User: What is the target?

Reply: It is an Htaa domain-containing protein from an unclassified Sphingomonas, possibly just one domain of it.

User: The target sequence is MSEEEGFPGLGWPIRGSFARYVGSLPDGRAALDGAIVASRLCGLVFRLADMGGFDAASGSGVLKFGGRIGFTGHFGMLRLDIAEPWLLIESGAGMLSIAGRSGAEGQDRFDLAAFRIVWSDAAHMEGQGEALALTARGAALFGGAYAEGAELDPFILRLAQ

The starting binder, a nanobody, is QVQLQESGGGLVQAGGSLRLSCAASGRTSGILRMGWFRQAPGKEREFVAAISSNSDSTNYADSVKGRFTISRDNAKNTVYLQMNSLKPEDTAVYYCAALVRISGDLLGLYWGQGTQVTVSS

Co-folded model of the target and the binder:
Amino acid sequence: MSEEEGFPGLGWPIRGSFARYVGSLPDGRAALDGAIVASRLCGLVFRLADMGGFDAASGSGVLKFGGRIGFTGHFGMLRLDIAEPWLLIESGAGMLSIAGRSGAEGQDRFDLAAFRIVWSDAAHMEGQGEALALTARGAALFGGAYAEGAELDPFILRLAQ
Amino acid sequence: QVQLQESGGGLVQAGGSLRLSCAASGRTSGILRMGWFRQAPGKEREFVAAISSNSDSTNYADSVKGRFTISRDNAKNTVYLQMNSLKPEDTAVYYCAALVRISGDLLGLYWGQGTQVTVSS
């Protein structure tokens, strides 16, 4: 078993309690496209797609990850899609955004959660996102199951092999 | 403790239109999504369409895409299903459903009593 499968990337379980709830439903399902459920460290990894807008010396800029996970249950009444997470980082704080569902425009991005980042190295190549807090738009994505400001699970960031 | 009241069903010719309504009452603040299912005689209940509480997210069964539209009136806690280009295959009892937060991560699905839609050729 490879604990490194999917990296370099973003190891992010999103919210484990939600995933467990979906798994408890008779018709609960998670469908993956490009995201990997393989790492014991985090359970779900979104592969690094682009870091051209990231300045490693400062630890600031934009990091883009690929992949998608879709949750369904309650006969289609429960649906949650998380796709192509991007991190915008400035001065140790950031915003995690995701691709919008099938919009008319290819530029539909959507701020999901604010976070703080703690780097484990001076080169800003490994770190952990913490204190993830849903935006108002993020709370709406979860269909109101969690309020604005509700905490999502921390993520692990590894930008080098 | 959510009650759902459907209306708008009836008999219509193939190619015609109907608009279904579902008004929610009771403990409506916990409603996350509302939607429609249908059940034809001898068949299992199947998903038709759903809309989120903020009206930004909709989804449809493939069999109704382009013909049916779900919408929500936030002020009235009411969802609508506009059914156009109706076919005899759309004949069914249509049920309103609401996905509601019970507690924590636990959700429950509540059902209306159903309204008959009959599409004649």

Where does it sit?

Reply: The target site includes helical residues Ser17, Phe18 and Tyr21, strand residues Leu78 and Arg79, and loops carrying Arg15, His74 to Met77 and Gly143 to Tyr146. Numbering runs sequentially along each chain, without an antibody scheme. All complexes here are modeled and all outcomes predicted, with nothing measured.

User: If the binder carried L107S and G108A, would its binding get stronger?

Reply: Yes, it is predicted to, and this design becomes the current lead. In CDR3, Leu107 rests against target Tyr21 and Leu78. Serine gives up that packing, keeps the backbone hydrogen bond to Tyr21 and bonds to target His74 through both backbone and side chain. Ala108 only grazes His74, while binder Asp105 and Leu106 gain contact with target Phe18 and Tyr21, respectively. The added hydrogen bonding may explain the gain, though either mutation could contribute.

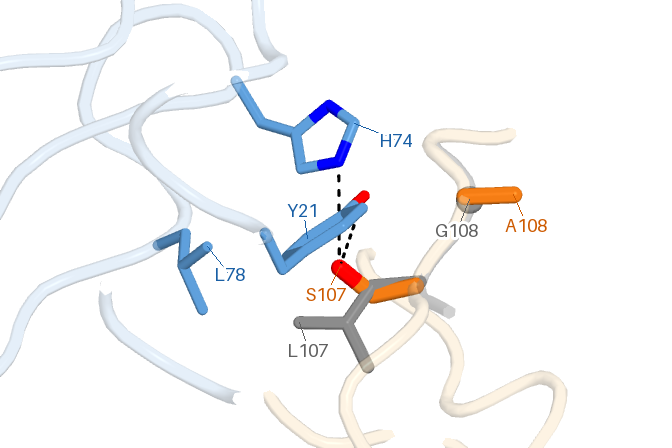
L107S and G108A near target Tyr21, His74 and Leu78, with old side chains gray, new ones orange and target residues blue. These views use one predicted model apiece and draw its polar contacts as dashes; the description keeps to bonds found in a majority of the models.

User: Would R33K with R101L help or hurt the interaction?

Reply: Hurt, by prediction, so the lead stands. Lys33 in CDR1 preserves arginine's packing and hydrogen bond with target Met77. Leu101 in CDR3 still touches target Ala145, but its hydrocarbon side chain cannot maintain the hydrogen bond to that residue's backbone. That is a plausible cost, although R33K may share the blame.

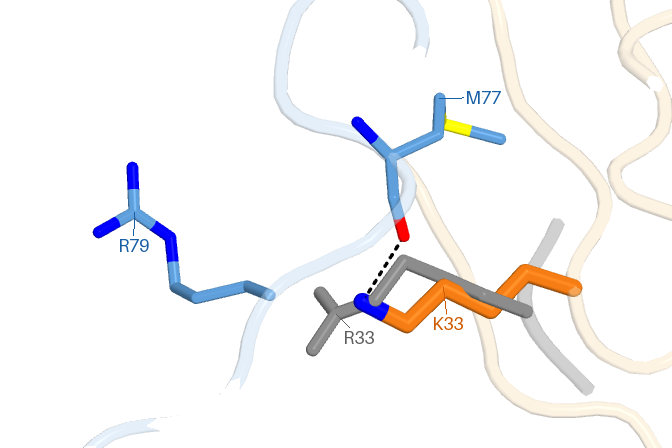
R33K beside target Met77 and Arg79.

User: Is S57I with R101K a neutral change for binding?

Reply: No, it's predicted to be beneficial, and both mutations join the lead. Ser57 in CDR2 has no lasting contact, whereas isoleucine reaches target Leu141, a natural hydrophobic partner. Lys101 retains arginine's packing and hydrogen bond with target Ala145. The new nonpolar contact looks the likelier cause, but the mutations are not separated.

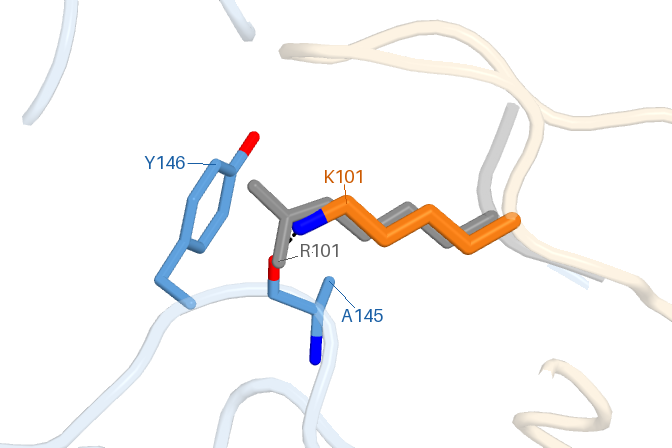
R101K beside target Ala145 and Tyr146.

User: With L99W and D105I, would binding get stronger?

Reply: No, it is expected to weaken sharply, and neither is kept. In the lead's CDR3, Leu99 nestles against target His74, Met77 and Leu78, while Asp105 forms a salt bridge with target Arg15 and hydrogen bonds with Ser17 and Tyr146. The variant cannot be placed reliably, so its contacts are unknown. Tryptophan may be too bulky, and isoleucine lacks aspartate's polar chemistry.

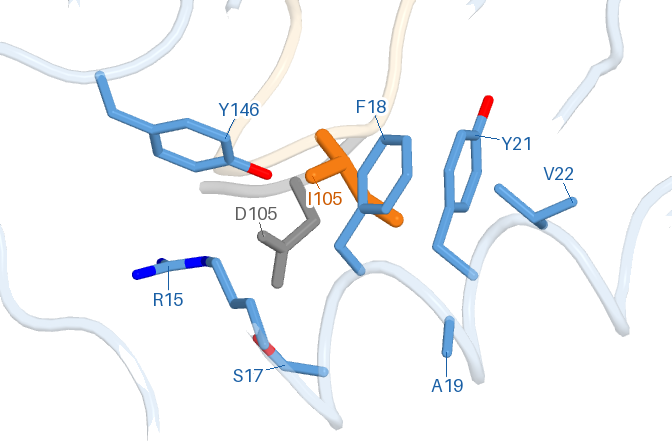
D105I overlaid on the earlier design's pose, near target Arg15, Ser17 and Tyr146.

User: Would L32V with S107H help or hurt?

Reply: Neither, really: predicted binding is about the same, and the lead stays. In CDR1, the shorter Val32 keeps contact with target Gly144 but loses Ala145. His107 keeps the backbone hydrogen bonds and trades serine's side-chain bond to target His74 for packing against Tyr21 and Leu78. The gains and losses may cancel.

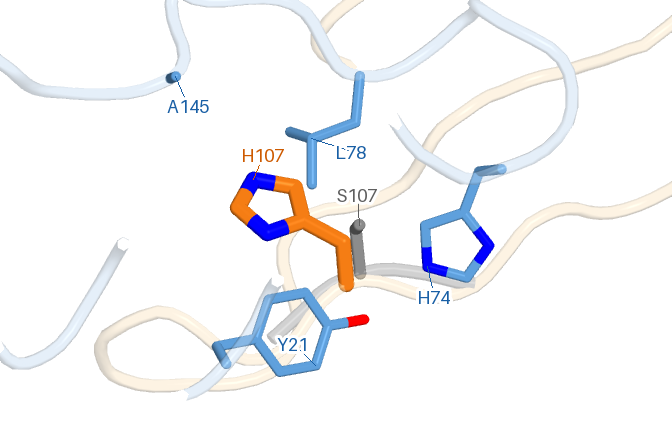
S107H among target Tyr21, His74, Leu78 and Ala145.

User: Is D105L with L106V neutral as far as binding goes?

Reply: No, it's predicted to be highly detrimental, so both are dropped. Leu105 lies against target Ser17, Tyr21 and Tyr146, without aspartate's salt bridge or hydrogen bonds. Its neighbor Val106 hardly reaches Tyr21, and binder Lys101 loses its hold on target Ala145. Nonpolar packing seems a poor replacement for the polar network.

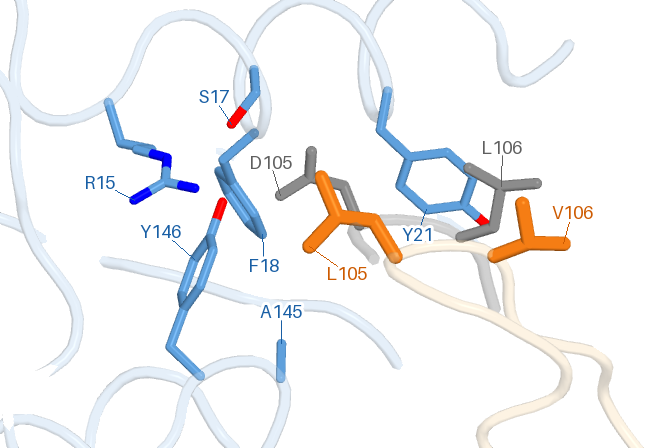
D105L and L106V near target Arg15, Ser17, Tyr21 and Tyr146.

User: If the binder carried G35R and L99R, would it bind more strongly?

Reply: No, the prediction is much weaker binding, leaving the lead unchanged. Gly35 in CDR1 just brushes target Met77, which binder Leu99 also contacts. No dependable arrangement emerges for the variant. Long, charged arginines might crowd this largely nonpolar patch, and burying an unpaired charge is generally costly.

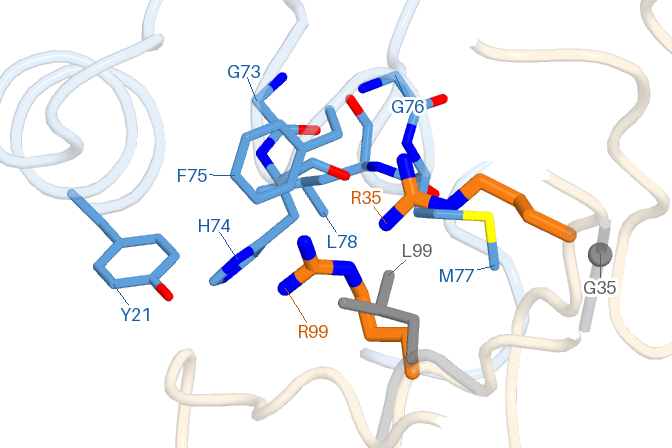
G35R and L99R overlaid on the earlier design's pose, near target His74, Met77 and Leu78.

User: Would L32F with L106E help or hurt the interaction?

Reply: Help, according to the prediction, and this becomes the current lead. Leu32 touches target Gly144 and Ala145, and the larger phenylalanine extends that to Gly143 and Leu78. Glycines leave backbone exposed, which can suit a flat ring. Glu106 leans on target Tyr21 as leucine does. The broader packing is a reasonable explanation, though glutamate may contribute too.

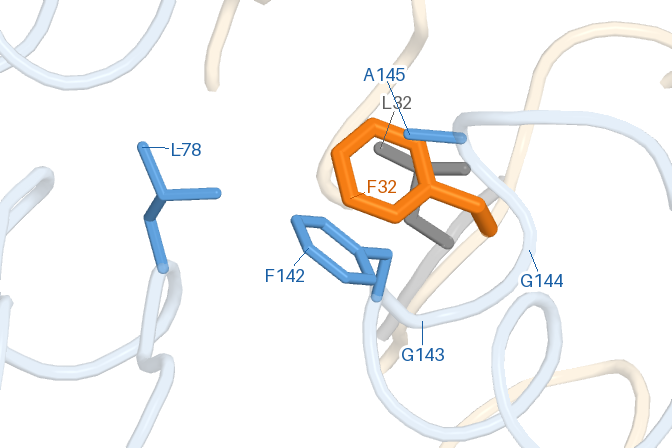
L32F beside target Leu78 and Phe142 to Ala145.

User: Is S107K with L109D a neutral change?

Reply: No, it's computed to be very detrimental, and neither is carried forward. In the lead, Ser107 hydrogen bonds to target Tyr21 and His74, and Leu109, also in CDR3, covers target His74, Phe75 and Met77. The variant's placement is uncertain. Aspartate would put a charge against that greasy surface, and lysine may not fit where serine does.

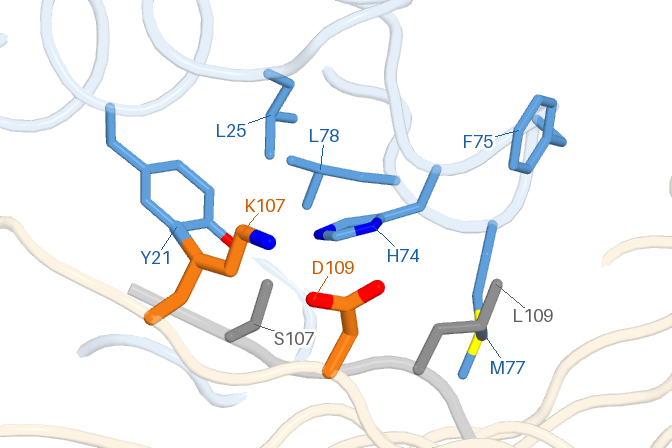
S107K and L109D near target Tyr21, His74, Phe75 and Met77.

User: Would F32L and E106P make binding stronger?

Reply: No, it is predicted to weaken instead, so the lead holds. Back at leucine, binder position 32 touches only target Ala145, losing Leu78, Gly143 and Gly144. Pro106 still meets target Tyr21, as binder Asp105 now does. This fits a benefit from the aromatic ring, but proline could also strain CDR3.

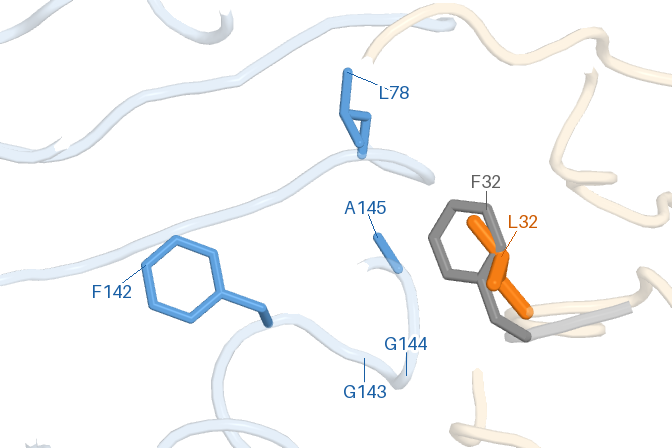
F32L beside target Leu78 and Phe142 to Ala145.

User: Would E106G with A108P help or hurt?

Reply: Hurt, and badly, in the prediction, so both are discarded. Gly106 loses most of glutamate's contact with target Tyr21, and Pro108 only skims Tyr21 and His74. Binder Lys101 and Ser107 gain some packing but lose their side-chain hydrogen bonds to target Ala145 and His74, respectively. A flexible glycine and a rigid proline so close together may reshape the loop.

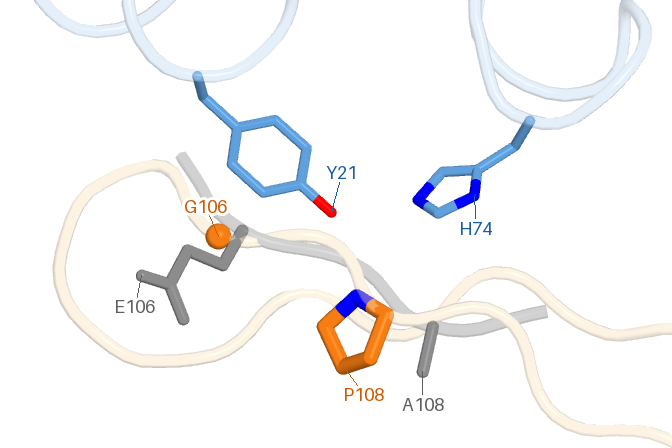
E106G and A108P beside target Tyr21 and His74.

User: Is G35R with D56N neutral for binding?

Reply: No, it's predicted to be severely detrimental, and the lead is retained. Asp56 in CDR2 has no consistent target contact, Gly35 lies just within reach of target Met77, and the variant yields no trustworthy complex. Both designs containing G35R fare very poorly, suggesting too little room for arginine, although it never appears alone.

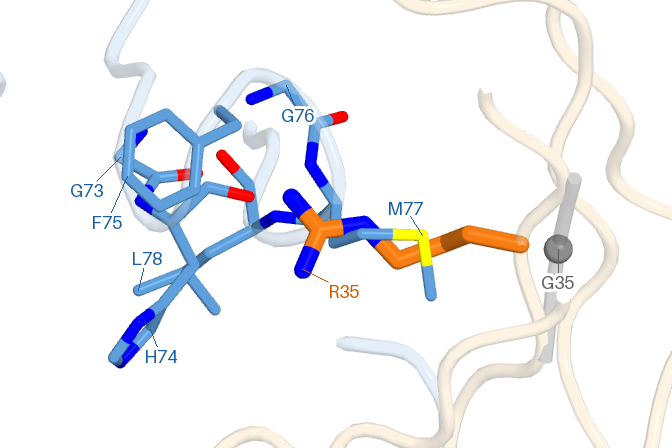
G35R overlaid on the earlier design's pose, near target Gly73 to Leu78.

User: If the binder carried E106W and A108G, would binding get stronger?

Reply: No, modeled binding weakens, and neither is adopted. Trp106 contacts target Tyr21 as glutamate does, and Gly108, like alanine, scarcely meets target His74. The contacts do not explain this decline.

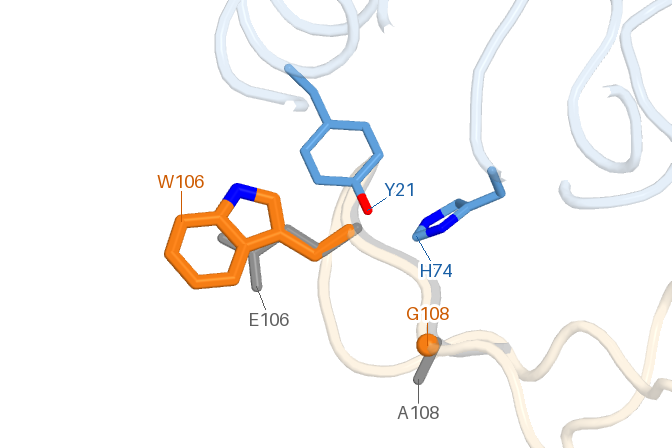
E106W and A108G beside target Tyr21 and His74.

User: Would S55W with D105K help or hurt the interaction?

Reply: Hurt, by a wide predicted margin, so the lead stays. Ser55 in CDR2 only grazes target Ala140, and the variant has no reliable placement to inspect. Lysine at binder position 105 would set a positive charge near target Arg15, probably turning attraction into repulsion. Tryptophan's bulk may add to the cost.

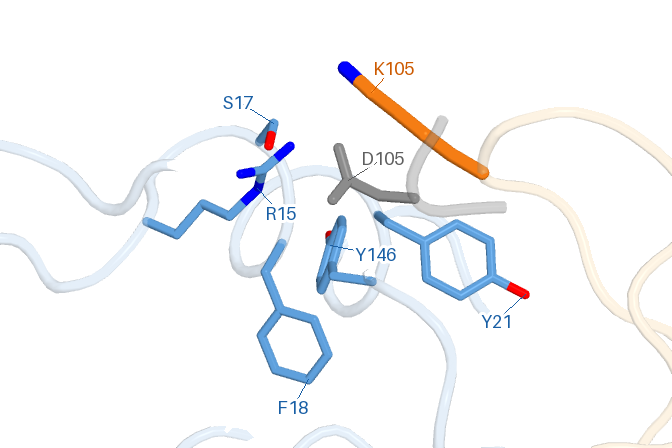
D105K near target Arg15, Ser17 and Tyr146.

User: Is D105V with E106M a neutral change?

Reply: No, it's expected to be strongly detrimental, and both are set aside. Met106 preserves the contact with target Tyr21. Val105 sits against target Ser17, Phe18, Tyr21 and Tyr146, but the salt bridge and hydrogen bonds vanish. As with leucine, filling the space appears insufficient.

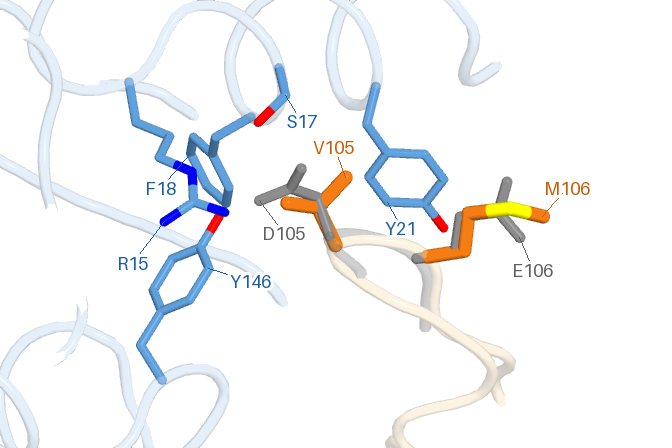
D105V and E106M near target Arg15, Ser17, Tyr21 and Tyr146.

User: With D105S and S107T, would binding get stronger?

Reply: No, it is predicted to weaken greatly, and the lead is unchanged. Ser105 keeps hydrogen bonds to target Ser17 and Tyr146 and bonds to the Phe18 backbone, but loses the salt bridge with Arg15. Thr107 loses the backbone bond to target His74 while gaining packing and a side-chain bond with Tyr21. With so much hydrogen bonding retained, the missing charge is the main suspect, though threonine may matter too.

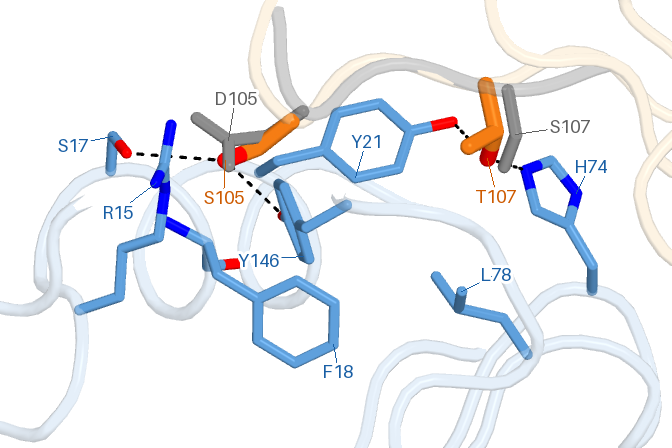
D105S and S107T near target Arg15, Ser17, Tyr21 and His74.

User: Which design is best overall?

Reply: The current lead, carrying L32F, S57I, R101K, L106E, L107S and G108A. It is predicted to bind far better than the starting nanobody, and its interface is modeled with confidence.

Its sequence is QVQLQESGGGLVQAGGSLRLSCAASGRTSGIFRMGWFRQAPGKEREFVAAISSNSDITNYADSVKGRFTISRDNAKNTVYLQMNSLKPEDTAVYYCAALVKISGDESALYWGQGTQVTVSS

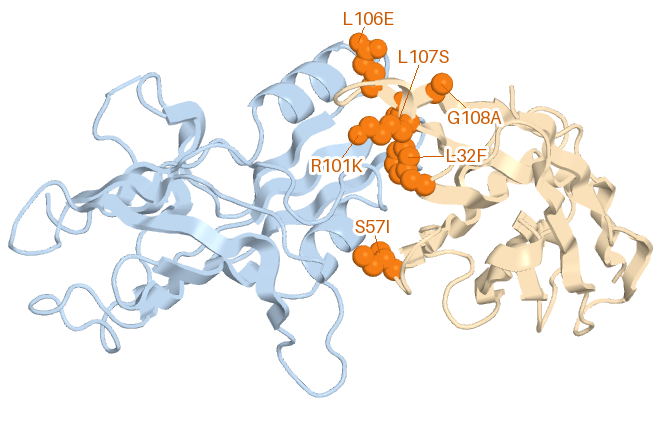
The whole final complex, with the target pale blue, the binder pale orange and side chains that differ from the start as orange spheres.

User: What does this target want from a binder?

Reply: Mutations come in pairs here, so preferences at single positions are inferences. Most consistently, the predictions favor aspartate at binder position 105, facing target Arg15, Ser17 and Tyr146. Every design replacing it fares far worse, whether the substitute is nonpolar, polar or positive.

They also favor hydrophobic cover over the target stretch from His74 to Leu78, supplied by binder Leu99 and Leu109 with framework Phe37 and Trp111, while binder Arg33 bonds to the target's Met77 backbone. Around this core, the favored binder has an aromatic ring at 32 against the target's glycine-rich loop, isoleucine at 57 against target Ala140 and Leu141, lysine or arginine at 101 to bond with target Ala145, and serine, or perhaps histidine, at 107.

The predictions argue against arginine at binder position 35, extra bulk or charge at 99, aspartate at 109, and prolines or glycines at 106 and 108, which may disturb the shape of CDR3.